Student: A histidine sits on a loop of our target, an ABM domain-containing protein from Streptomycetaceae, just ahead of a strand. How does the nanobody meet this site?

The target sequence: MSKTLFAQFTAREGAQDEVARLLRDYAARVREENGNLLFDVYTKASQPRSYWIFEVYEDEAAFQRHLKAPHGGPFNAALGPLIEEHASRLTFLDPVDLTSLAPMA

The starting nanobody: EVQLVESGGGVVQPGGSLRLSCAASGFTFSIAAMYWYRQAAGIERELIASIHSDGSTKYADSVKGRFTISRDNSENTMYLQMNSLRAEDTGLYYCVKFEFVNLGGIYYIVDDHWGQGTLVTVSS

Tutor: These structures and binding effects are all computed, so experiments might show something different. Numbering runs sequentially along each chain. That histidine, His86, hydrogen-bonds to Lys58 in the binder's CDR2. In CDR3, Ile109 pairs its backbone with target Ser88 and Leu90, while Leu103, Ile106 and Tyr108 cover the nearby strand and helical surface.

Student: What comes of giving the binder phenylalanine in place of Leu103 and asparagine in place of Asp111?

Tutor: Predicted binding is essentially unchanged, so the start stays. Phe103 keeps leucine's contacts with target Leu67 and Phe92 and adds Leu90, suggesting room for a larger hydrophobic group. Position 111 only grazes target Arg89 either way.

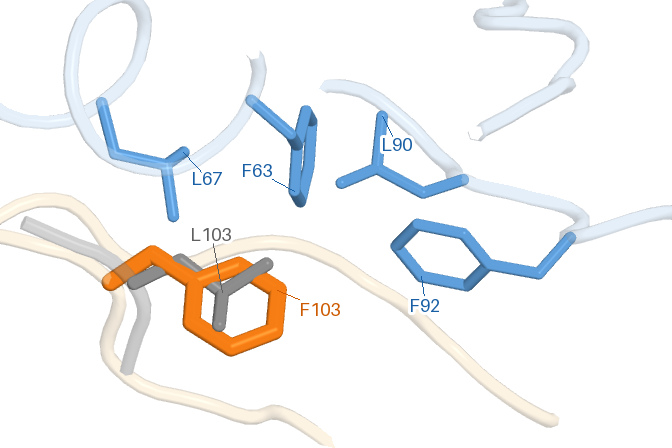
Phenylalanine (orange) in place of Leu103 (gray), with target Leu67, Leu90 and Phe92 in blue. Here and below, any dashes link polar atoms that lie close in one sampled model; a bond that most other predictions lack is treated as absent in the text.

Student: And phenylalanine in place of each of Ile106, Tyr108 and Ile109?

Tutor: That is predicted to weaken binding greatly. The original residues lie against target Asn76 and the stretch from Ala87 to Leu90. This candidate has no reliable pose, so its contacts are unknown.

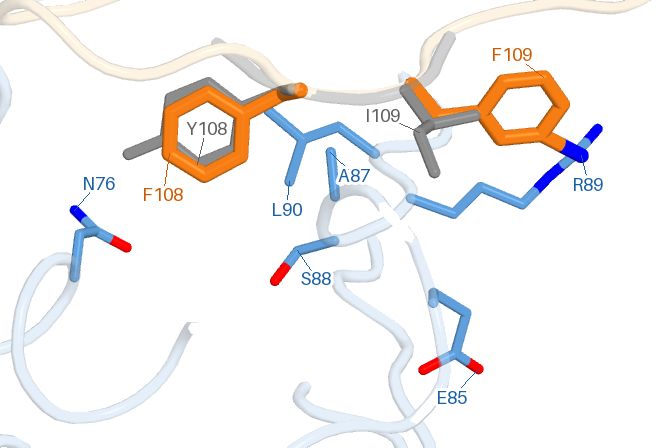
Phenylalanine in place of Ile109 and Tyr108, with target Ala87 through Leu90.

Student: What about tryptophan in place of Ile106, methionine in place of Tyr108, isoleucine in place of Val110 and tyrosine in place of Asp112?

Tutor: Predicted binding is sharply reduced. Tyrosine cannot keep Asp112's salt bridge to target Arg89, but with four mutations and an uncertain placement, none can be singled out.

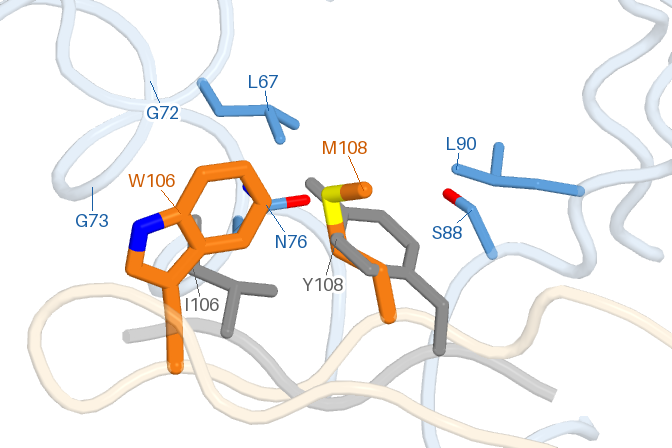
Methionine in place of Tyr108 and tryptophan in place of Ile106, with target Asn76, Ser88 and Leu90.

Student: Isoleucine in place of His52, glutamate in place of Tyr59 and tyrosine in place of Asp111?

Tutor: Predicted binding is improved, making this the best design so far. The contacts don't explain why: positions 52 and 59 have no stable partner before or after, and 111 still only brushes target Arg89.

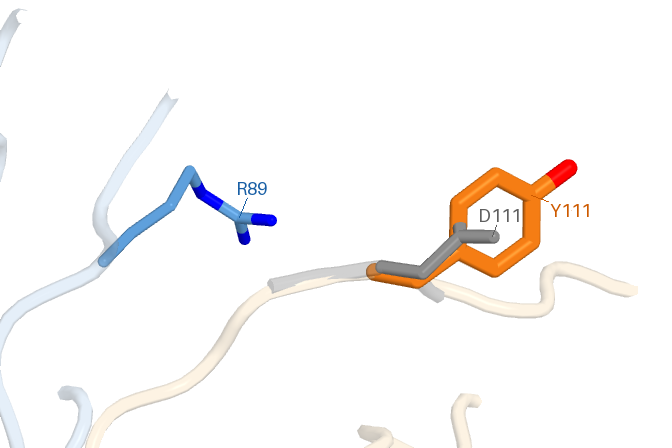
Tyrosine in place of Asp111, with target Arg89.

Student: From there, histidine in place of Tyr35, phenylalanine in place of Leu103, glutamine in place of Ile109 and isoleucine in place of Val110?

Tutor: These are predicted to weaken binding substantially, and no dependable pose emerges. Polar glutamine may poorly replace Ile109's packing against target Ala87 and Arg89, though its effect isn't isolated.

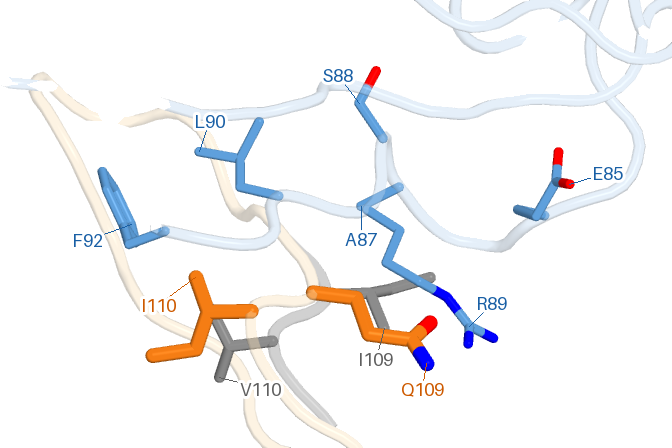
Glutamine in place of Ile109 and isoleucine in place of Val110, with target Ala87 through Leu90.

Student: How about leucine in place of both Tyr107 and Ile109?

Tutor: Predicted binding is greatly reduced. Tyr107 only skims target Ala87, while Ile109 rests against it. With the candidate's position unresolved, the cause is unclear.

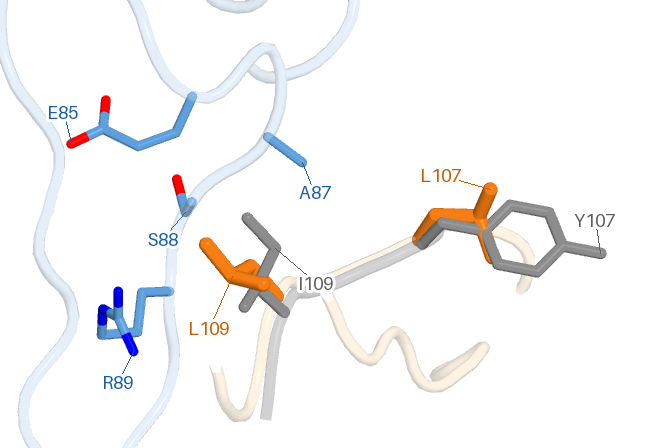
Leucine in place of Ile109 and Tyr107, with target Ala87, Ser88 and Arg89.

Student: And tyrosine in place of Glu59, glutamate in place of Phe100, leucine in place of Ile109 and aspartate in place of Tyr111?

Tutor: This combination is predicted to strengthen binding and is carried forward. Positions 59 and 111 revert, and Tyr59's backbone now hydrogen-bonds to target Arg12. Glu100 loses phenylalanine's faint touch on target Ala87. Leu109 preserves isoleucine's packing and backbone pairing, so leucine can fit here. Elsewhere, binder Ile52 now meets target His86, and binder Lys58 reaches the backbone of target Gly80.

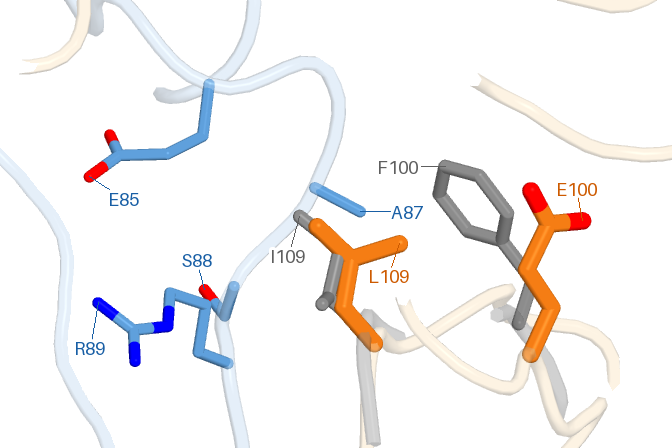
Leucine in place of Ile109 and glutamate in place of Phe100, with target Ala87, Ser88 and Arg89.

Student: What of tyrosine in place of Ile51, tryptophan in place of Gly104, aspartate in place of Leu109 and phenylalanine in place of Val110?

Tutor: Predicted binding is severely reduced, with no trustworthy pose. Three mutations add bulk, and aspartate puts charge where leucine lies against target Ala87 and Arg89. Either crowding or lost hydrophobic packing could contribute.

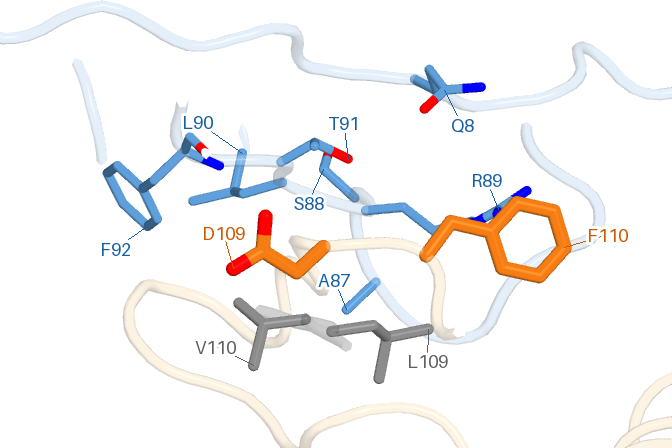
Aspartate in place of Leu109 and phenylalanine in place of Val110, overlaid on the earlier pose, with target Ala87 through Phe92.

Student: Phenylalanine in place of Tyr35 and Tyr108, glycine in place of Leu109 and glutamate in place of Asp111?

Tutor: The set is predicted to weaken binding greatly, and the binder cannot be placed confidently. Glycine removes leucine's side chain and may loosen the backbone that pairs with target Ser88 and Leu90.

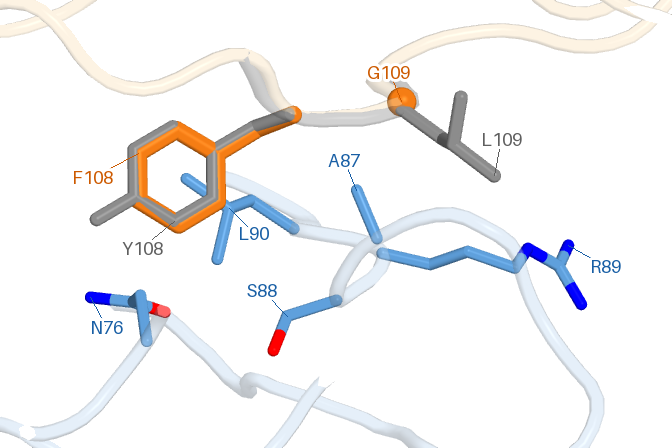
Glycine in place of Leu109 and phenylalanine in place of Tyr108, with target Ala87 through Leu90.

Student: What about lysine in place of Ile31 and arginine in place of Lys58?

Tutor: Predicted binding is improved, and both join the best design so far. Like lysine, Arg58 hydrogen-bonds to the backbone of target Gly80, Ile83 and Glu85 and rests on His86, despite the target's positive Arg12 nearby. Its broad guanidinium group may suit this loop, since arginine adds packing against Glu85. Binder Tyr35 also gains a hydrogen bond to the His86 backbone. Position 31 makes no lasting contact, so arginine is the likelier contributor, though that isn't isolated.

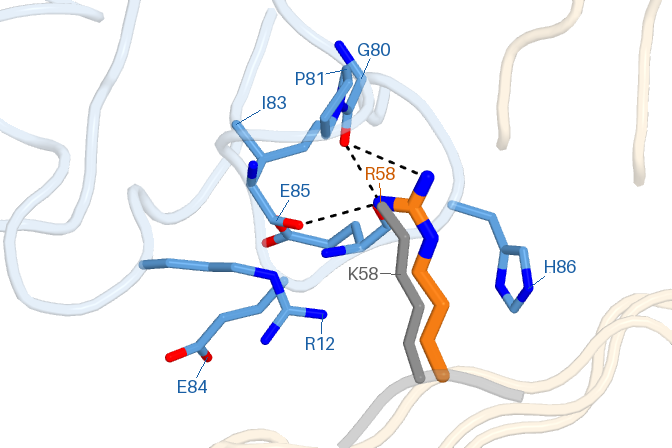
Arginine in place of Lys58, with target Arg12, Gly80, Ile83, Glu85 and His86.

Student: Isoleucine in place of Gly104, glycine in place of Ile106 and valine in place of Tyr107?

Tutor: Predicted binding is much reduced. Ile104 reaches target Lys68 and new hydrogen bonds form to target Asn76, but Gly106 gives up the packing on Gly72 and Asn76. Uncovering that helix may outweigh the gains.

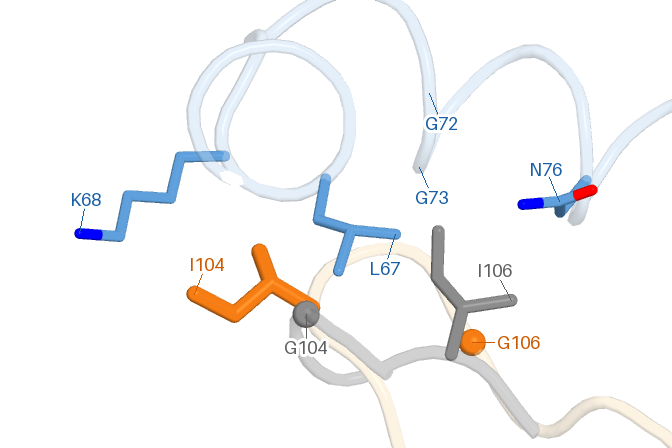
Glycine in place of Ile106 and isoleucine in place of Gly104, with target Lys68, Gly72 and Asn76.

Student: And lysine in place of Ser56, leucine in place of Arg58 and arginine in place of Tyr108?

Tutor: They are predicted to weaken binding sharply. Leucine's side chain cannot donate arginine's hydrogen bonds to the target loop. Position 56 also loses its backbone bond to target His86, and 108 its contact with target Ser88.

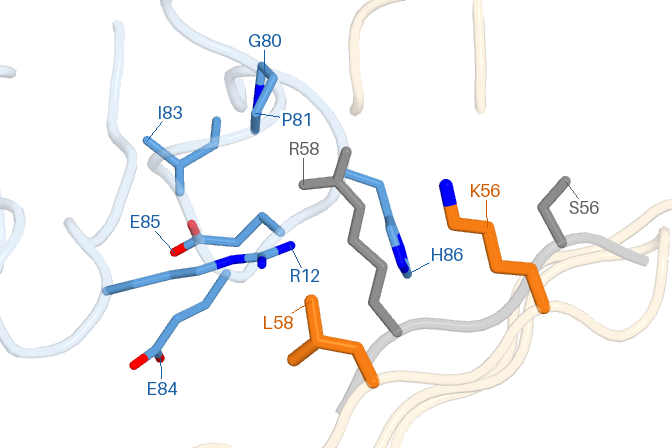
Leucine in place of Arg58 and lysine in place of Ser56, with target Gly80, Ile83, Glu85 and His86.

Student: Histidine in place of Arg58, asparagine in place of Gly104, threonine in place of Ile106 and isoleucine in place of Tyr108?

Tutor: Predicted binding is heavily reduced. His58 hydrogen-bonds to target His86 but seems too short to reach the backbone sites arginine holds. The smaller residues at 106 and 108 lose target Gly72 and Ser88, respectively.

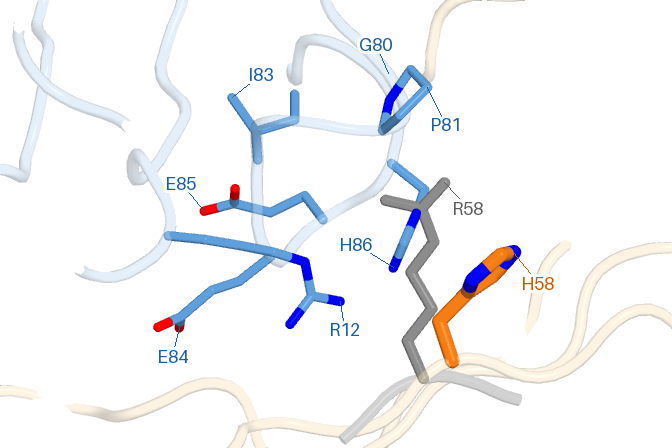
Histidine in place of Arg58, with target Gly80, Ile83, Glu85 and His86.

Student: What happens with serine in place of Ile52 and isoleucine in place of Leu109?

Tutor: The pair is predicted to weaken binding greatly, even though binder Asp112 regains its salt bridge with target Arg89. Ile109 keeps leucine's contacts, whereas small, polar Ser52 hardly reaches target His86. Lost cover over the histidine is a plausible cause.

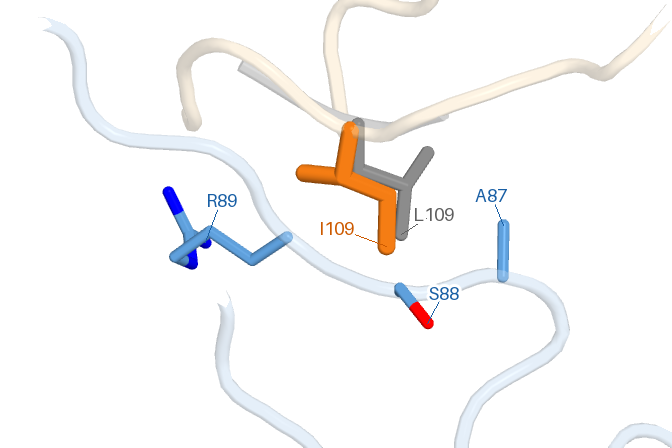
Isoleucine in place of Leu109, with target Ala87, Ser88 and Arg89.

Student: Phenylalanine in place of Tyr35 and valine in place of Leu103?

Tutor: Predicted binding is reduced. Without its hydroxyl, position 35 in CDR1 loses the bond to the backbone of target His86. The shorter Val103 leaves target Leu67 and Phe92. Either loss could matter.

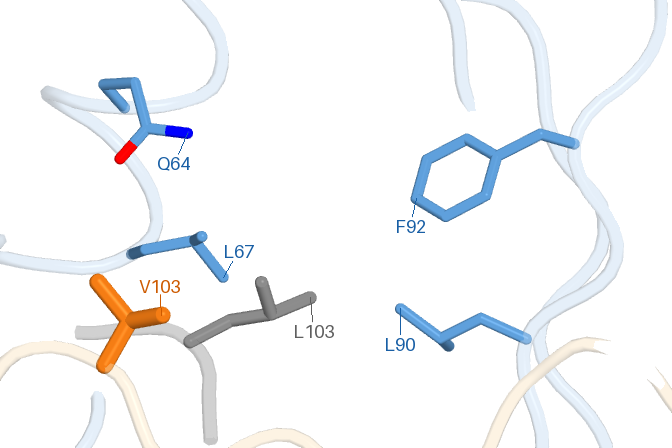
Valine in place of Leu103, with target Gln64, Leu67 and Phe92.

Student: And glycine in place of Ser56, isoleucine in place of Leu103 and proline in place of Val110?

Tutor: This candidate is predicted to weaken binding severely. Gly56 loses the bond to target His86, Ile103 loses target Phe92, and position 110 shifts from target Leu90 to Arg89. Proline may distort the paired backbone beside it.

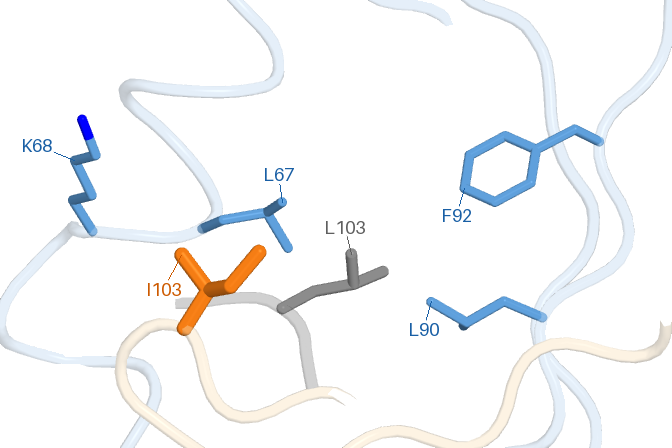
Isoleucine in place of Leu103, with target Leu67, Leu90 and Phe92.

Student: Which design ranks highest overall?

Tutor: The one differing from the start by Lys31, Ile52, Arg58, Glu100 and Leu109. Its predicted binding is greatly improved, and its interface is modelled with confidence.

Its sequence: EVQLVESGGGVVQPGGSLRLSCAASGFTFSKAAMYWYRQAAGIERELIASIISDGSTRYADSVKGRFTISRDNSENTMYLQMNSLRAEDTGLYYCVKFEEVNLGGIYYLVDDHWGQGTLVTVSS

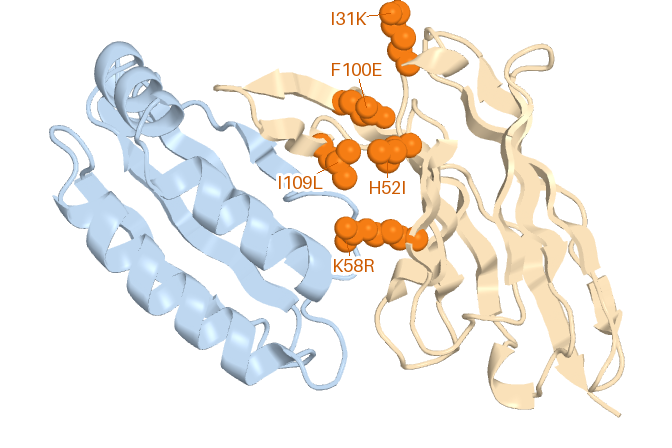
The final complex, with the target pale blue, the binder pale orange and side chains differing from the start as orange spheres.

Student: So what does this target want from a binder?

Tutor: The predictions favor enclosing target His86 and its loop with a long hydrogen-bond donor at binder position 58, a hydrophobic residue at 52, tyrosine at 35 and serine at 56. In CDR3, they favor an aliphatic residue such as leucine at 109, its backbone paired with target Ser88 and Leu90, flanked by binder Tyr108 and Val110. Position 103 suits a hydrophobic side chain spanning target Leu67 and Phe92, and 106 suits isoleucine against the helix. Framework Glu44 adds a salt bridge to target Lys44.

They disfavor shortening 52, 58, 103 or 106, glycine or polar residues at 109, and proline at 110. Those mutations all come with others, so each warning is an inference.